# Side-chain variants of a minibinder against a DUF2218 protein

The binder covered a largely helical surface on a DUF2218 domain-containing protein from Actinomycetes, where arginines and histidines bordered a hydrophobic patch. Every structure and binding outcome described here was computed, not measured.

Target sequence: MTVAERWTARAAVATSVGERYAKQLASHLGHKAEVREEAEGRRVVLGDGSCLLVPGGAGLELRAEASSPESLAGVQHVVGSHLERFGRRDALVVVWTGPDA

Starting binder, 93 residues: SEDEFLRRFARAFIKENYKIAGAAITEEEAARFARLEVEEFSDDTKLWMAEWDLDFLRRKAREGDEDAAAAVPLAERAIEILRRRQRERRAAQ

Backbone model:
Amino acid sequence: MTVAERWTARAAVATSVGERYAKQLASHLGHKAEVREEAEGRRVVLGDGSCLLVPGGAGLELRAEASSPESLAGVQHVVGSHLERFGRRDALVVVWTGPDA
Amino acid sequence: SEDEFLRRFARAFIKENYKIAGAAITEEEAARFARLEVEEFSDDTKLWMAEWDLDFLRRKAREGDEDAAAAVPLAERAIEILRRRQRERRAAQ
């Protein structure tokens, strides 16, 4: 058994309706992906990675992780693109910080 | 045109998405957002988004959502268009 690498990226999206977007993302993606409820929010499992959706008072935080930079980019792309798509009315822009190994 | 069809699918999905979220959207807004989606995302991005969309719409259709059911064939055709474009791009490399 090999030790899995852990690559991370995060984004903070300014919105007054972060919980709504988190629910929308989890509902939409949850038809193909496992969604786990965690203390801070909902985790969407995408292949060998995942993204934790953390709503807060000032918006929605996205915490992406995966076992390689390529898989991480896929997680970022799936979650970020869907959120920007759903947030067109609010002109949401997802800016990632990372990747960090 | 194919992009006109892609916008038709995107508009249908956007309206369904707003309905499920319990939010109102006008036809003009849905058309505008559909144009932006088709223009701003690459065809590869549109393809895998449409694949996620189709699975979602099929589930909602099985649950009795007739708007989702009507959007299923649009998603299927959009995927056919985008897969063909993908094959043509790869063949040209």

Binder helix 3 lay across the patch, between the target's His31 and His77, while helices 1 and 2 met the target's Arg85, Arg88 and Arg89. Each round changed the parent sequence, meaning the best binder so far, and was compared with it. Changes were carried forward only where stated.

## Helix 3 and the surroundings of target Arg85

Round 1 put asparagine in place of Trp48, which rested against the target's His77, Val78, Ser81 and His82. Predicted binding was far worse than that of the parent sequence. No reliable complex emerged, suggesting that the starting binder depended on this large ring for its placement.

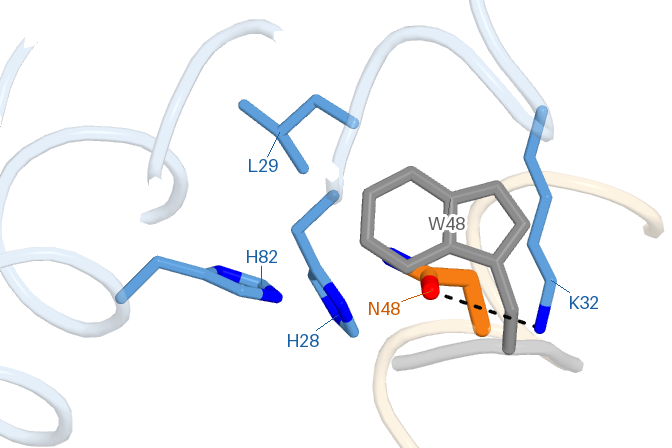
Asparagine (orange) in place of binder Trp48 (gray), with the parent laid onto the new pose and target His28, Leu29, Lys32 and His82 in blue. Here and below, any dashes link polar atoms that lie close in one sampled model; the text counts only contacts that most of the models share.

Round 2 put isoleucine in place of Phe13, glutamate in place of Ala23 and alanine in place of Asp55. On the target, Phe13 in helix 1 touched His28 and Arg85, Ala23 in a loop grazed Arg89, and Asp55 in helix 3 formed a salt bridge with Lys32. The variant was predicted to bind far more tightly and became the parent sequence. Ile13 still met Arg85, Ala55 still met Lys32, and Glu23 bridged to Arg20 and Arg89. An acid plausibly suited those arginines, but no change could be credited individually.

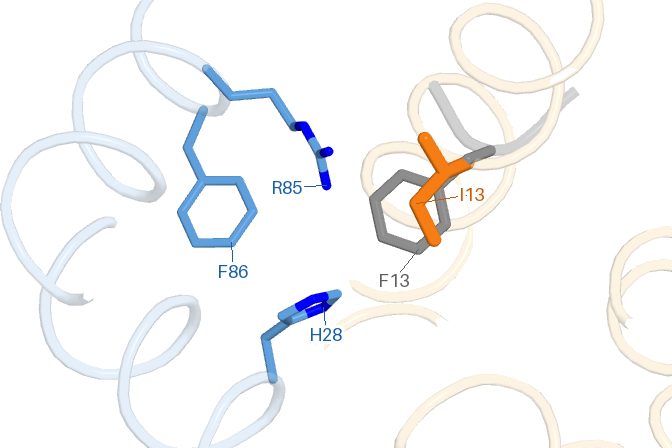
Isoleucine in place of binder Phe13, with target His28, Arg85 and Phe86.

Round 3 put aspartate in place of Glu37, a helix 2 residue salt-bridged to target Arg85. The prediction was a loss in affinity. Asp37 still touched Arg85 but paired with target Arg88 instead, probably because the shorter acid reached its former partner poorly.

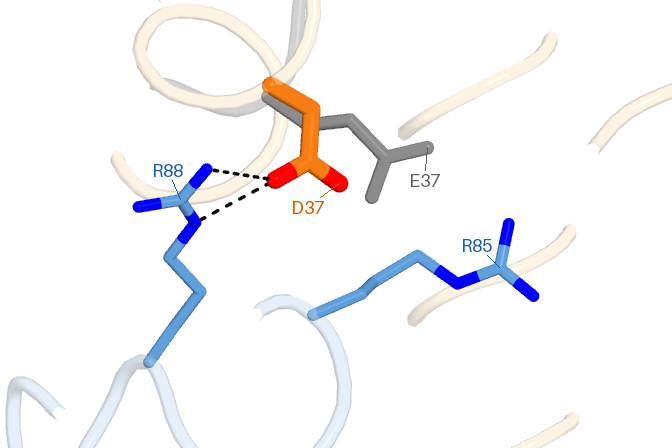
Aspartate in place of binder Glu37, with target Arg85 and Arg88.

Round 4 again put asparagine in place of Trp48, which now touched only target His77 and Val78. Modelled binding was far better than that of the parent sequence, and the change was kept. Asn48 retained only the His77 contact, which did not explain the gain. The contrast with round 1 showed that the effect depended on the changes inherited from round 2.

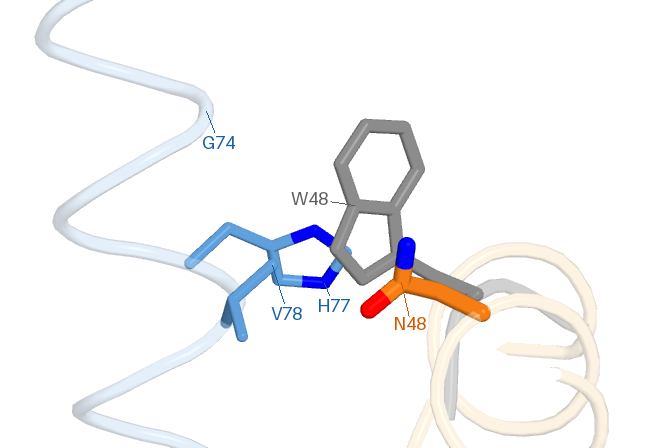
Asparagine in place of binder Trp48, with target Gly74, His77 and Val78.

## Target Arg89, His77 and the hydrophobic patch

Round 5 put serine in place of Ile13, arginine in place of Glu29 and glycine in place of Glu51. These positions respectively touched target Arg85, paired with Arg89 and brushed Lys32. The variant was expected to bind far less tightly. Its placement was uncertain; repulsion from Arg89, lost packing and a glycine-weakened helix 3 were all possible causes.

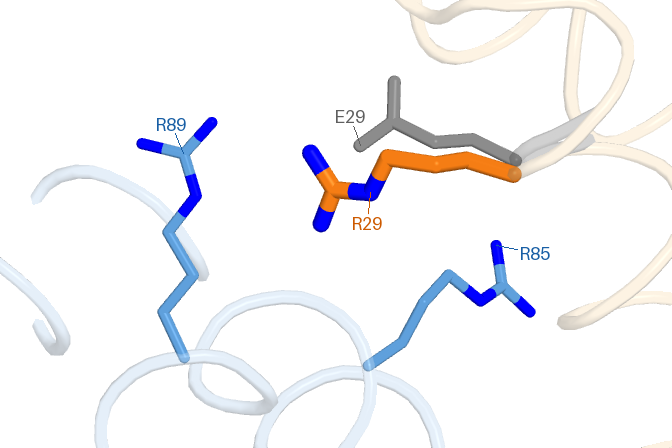
Arginine in place of binder Glu29, with target Arg85 and Arg89 and the parent overlaid on the new pose.

Round 6 put glutamate in place of Thr45 and aspartate in place of Trp52, both in helix 3. Thr45 hydrogen-bonded to target His77, and Trp52 sat among target Leu29, Lys32, Ala33, Leu46, Val78 and His82. The computed result was a large loss in affinity. No dependable binding mode remained, perhaps because a small, charged side chain could not fill that largely nonpolar site.

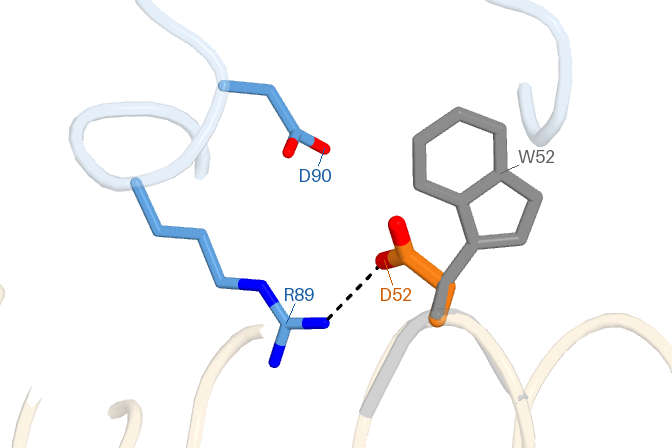
Aspartate in place of binder Trp52, with target Arg89 and Asp90 and the parent overlaid on the new pose.

Round 7 put serine in place of Ile13, tyrosine in place of Ala24 and asparagine in place of Thr45. Ile13 touched target Arg85, while the Ala24 backbone and Thr45 hydrogen-bonded to target Arg89 and His77, respectively. Predicted binding fell far below that of the parent sequence. Tyr24 kept the backbone bond, but Ser13 scarcely reached Arg85, Asn45 switched to target Ser81, and binder Asp53 lost its bond to target His28. Several losses may have added up.

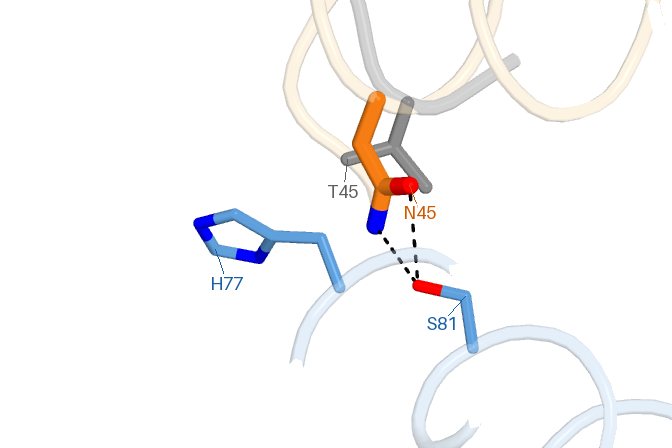
Asparagine in place of binder Thr45, with target His77 and Ser81.

Round 8 put threonine in place of Ile25, a loop residue skimming target Arg89, and glutamate in place of Asp44, which lightly touched target His77 from helix 3. The pair was predicted to leave the binder holding less tightly. Both new residues stayed peripheral, and although binder Glu37 no longer lay against target Arg85, the contacts gave no clear cause.

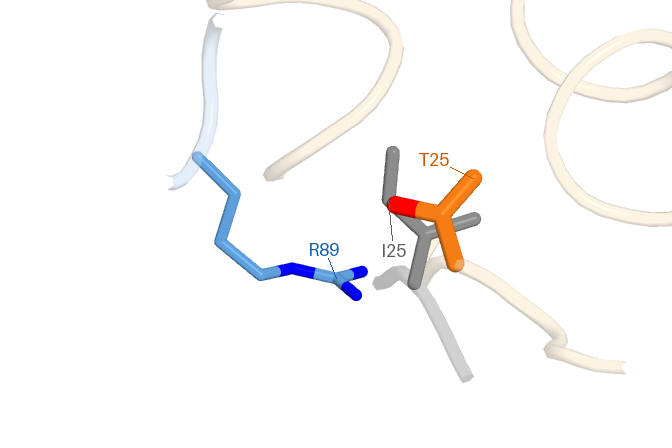
Threonine in place of binder Ile25, with target Arg89.

## Target His28 and its neighbours

Round 9 put phenylalanine in place of Glu29, aspartate in place of Glu37 and tyrosine in place of Phe56. The glutamates paired with target Arg89 and Arg85, and Phe56 in helix 3 lay against target His28 and His31. The models indicated a large loss in affinity. Tyr56 kept both histidines, but Phe29 hardly met Arg89, Asp37 paired with target Arg88, and binder Ala24 lost its backbone bond. A weakened hold on Arg85 and Arg89 was the likely cause.

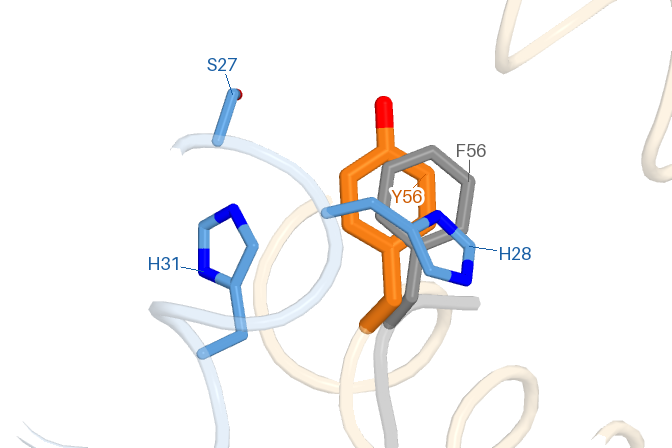
Tyrosine in place of binder Phe56, with target Ser27, His28 and His31.

Round 10 put glutamate in place of Asp53, which hydrogen-bonded to target His28 and bridged to Arg85 from helix 3. Computed binding was far worse than that of the parent sequence. Glu53 preserved both interactions and also pressed against both partners, so the extra methylene may have crowded a closely fitted site.

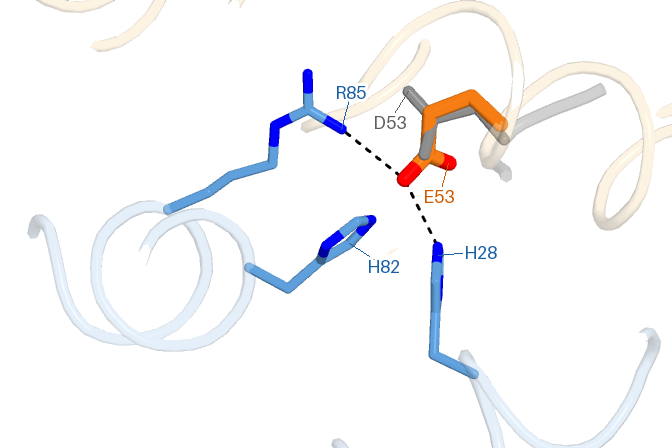
Glutamate in place of binder Asp53, with target His28, His82 and Arg85.

Round 11 put tyrosine in place of Met49, which contacted target Ser81, His82 and Arg85, and aspartate in place of Trp52, which filled the hydrophobic patch. The variant was predicted to bind much less tightly. It could not be placed reliably. As in round 6, losing the tryptophan was a plausible cause, though the bulkier tyrosine may have contributed.

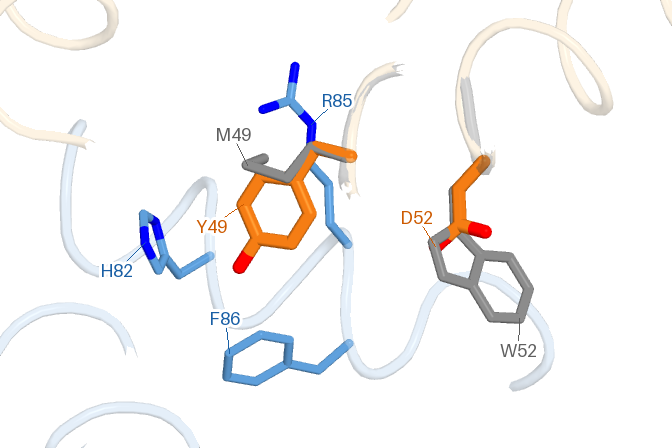
Aspartate and tyrosine in place of binder Trp52 and Met49, with target His82, Arg85 and Phe86 and the parent overlaid on the new pose.

Round 12 put only tyrosine in place of Phe56, the ring against target His28 and His31. The prediction showed no real difference in affinity. Both contacts persisted, so the hydroxyl appeared to be tolerated, pointing to the helix 2 changes as the source of the loss in round 9.

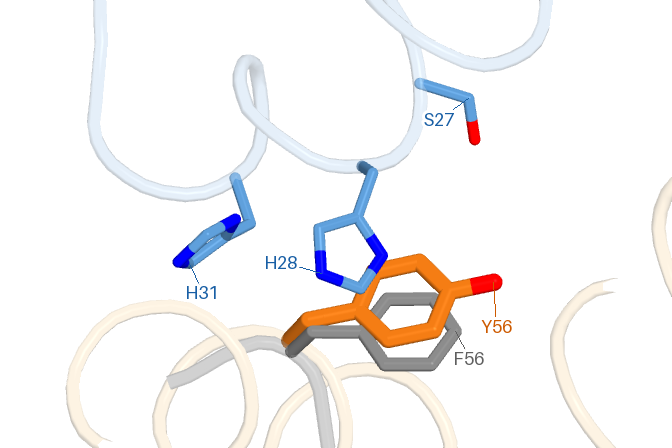
Tyrosine in place of binder Phe56, with target Ser27, His28 and His31.

Round 13 put tryptophan in place of Tyr18, tyrosine in place of Phe56 and serine in place of Arg59. On the target, Tyr18 touched Arg89, Phe56 touched His28 and His31, and Arg59 touched His31. Predicted binding was on par with that of the parent sequence. These contacts all survived, which probably explained the tie, and Ser59 added a hydrogen bond to His31 without evident net benefit.

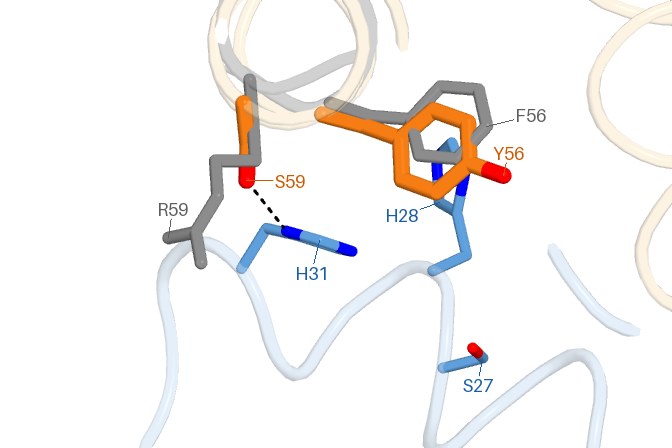
Tyrosine and serine in place of binder Phe56 and Arg59, with target Ser27, His28 and His31.

## Helix 2 and the rim at target His31

Round 14 put tyrosine in place of Phe33, which lay along target Arg88 and Arg89, and lysine in place of Leu36, which touched Arg88. The variant was expected to bind about as tightly. Tyr33 covered both arginines while Lys36 made little contact, suggesting that either ring served and that the leucine contributed little.

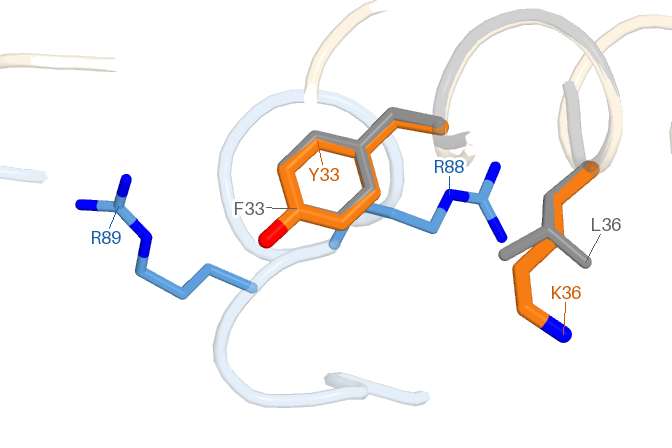
Tyrosine and lysine in place of binder Phe33 and Leu36, with target Arg88 and Arg89.

Round 15 put proline in place of Glu37, threonine in place of Asn48 and leucine in place of Lys60. The old residues respectively bridged to target Arg85, touched His77 and grazed His31. A large loss in affinity was predicted. The complex was poorly defined; proline could have both removed the salt bridge and distorted helix 2, although its effect was not isolated.

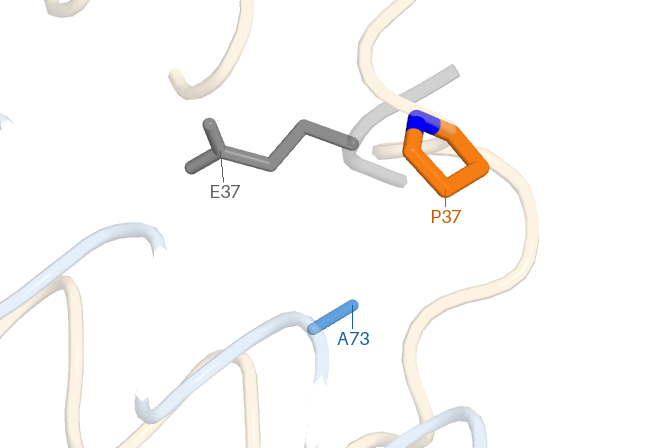
Proline in place of binder Glu37, with target Ala73 and the parent overlaid on the new pose.

Round 16 put aspartate in place of both Ile20, a helix 1 residue without a consistent partner, and Arg59, which rested on target His31. Modelled binding was better than that of the parent sequence, and both changes were kept. Asp20 hydrogen-bonded to target Ser27 and Asp59 to His31, while binder Asn17 gained bonds to target Gln24 and His28. These bonds and the added negative charge probably suited the basic surface.

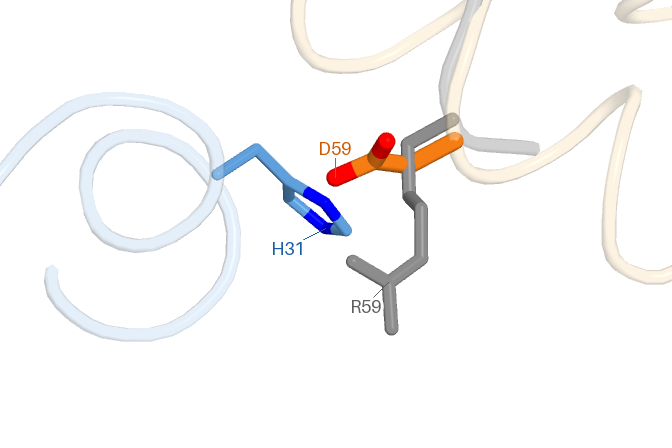
Aspartate in place of binder Arg59, with target His31.

Round 17 put tyrosine in place of Glu29, lysine in place of Phe33 and isoleucine in place of Trp52. Glu29 paired with target Arg89, Phe33 covered Arg88 and Arg89, and Trp52 occupied the hydrophobic patch. The variant was predicted to bind far less tightly. No trustworthy arrangement was found, possibly because isoleucine underfilled the patch and lysine repelled the arginines.

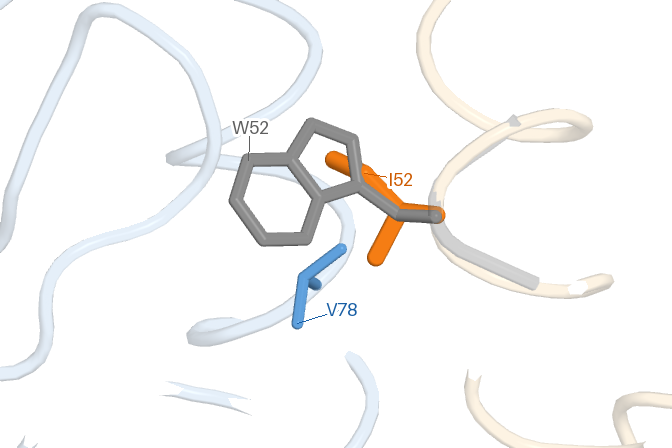
Isoleucine in place of binder Trp52, with target Val78 and the parent overlaid on the new pose.

Round 18 put aspartate in place of Glu29, the salt-bridge partner of target Arg89. Computed affinity was essentially unchanged. Asp29 scarcely reached Arg89, while binder Tyr18 gained contact with it, so the bridge seemed dispensable in this parent.

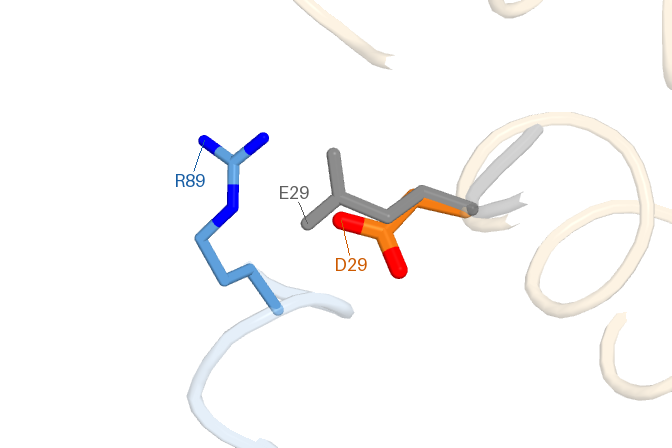
Aspartate in place of binder Glu29, with target Arg89.

## The whole interface

The best design came from round 16 and was predicted to bind far better than the start. It carried Ile13, Asp20, Glu23, Asn48, Ala55 and Asp59.

Final binder: SEDEFLRRFARAIIKENYKDAGEAITEEEAARFARLEVEEFSDDTKLNMAEWDLAFLRDKAREGDEDAAAAVPLAERAIEILRRRQRERRAAQ

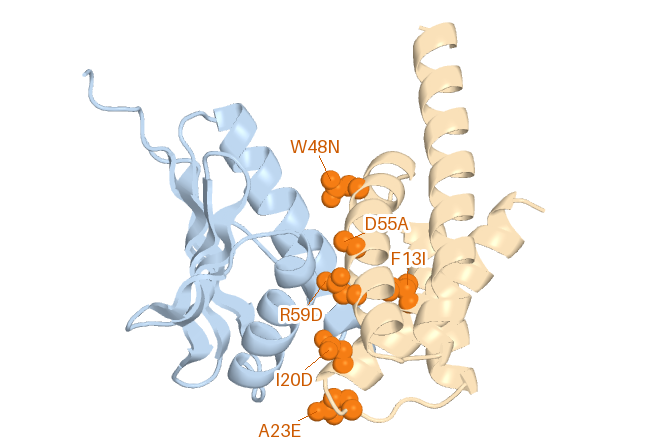
The final complex, with the target pale blue, the binder pale orange and side chains that differ from the start as orange spheres.

The predictions favored a binder with a hydrophobic anchor and well-placed acids around it. On helix 3, Trp52 filled the target's patch, with Met49 alongside and Thr45 bonded to target His77. Every variant that replaced one of these fared far worse, though always with other changes present. Target Arg85 was best served by acids of particular lengths, aspartate at binder position 53 and glutamate at 37, with nonpolar Ile13 nearby.

Binder positions 33 and 56 accepted either phenylalanine or tyrosine against the target's arginines and histidines, respectively. At the rim, the favored variants carried acids at binder positions 20, 23 and 59, while position 29 took either acid. Asparagine at binder position 48 was favored only once the round 2 changes were present.

The predictions argued against shrinking or charging the anchor and against altering the length of the acids at target Arg85. More tentatively, since these changes came in combinations, they disfavored serine at binder position 13, positive charge at 29 or 33, and proline or glycine within the binding helices.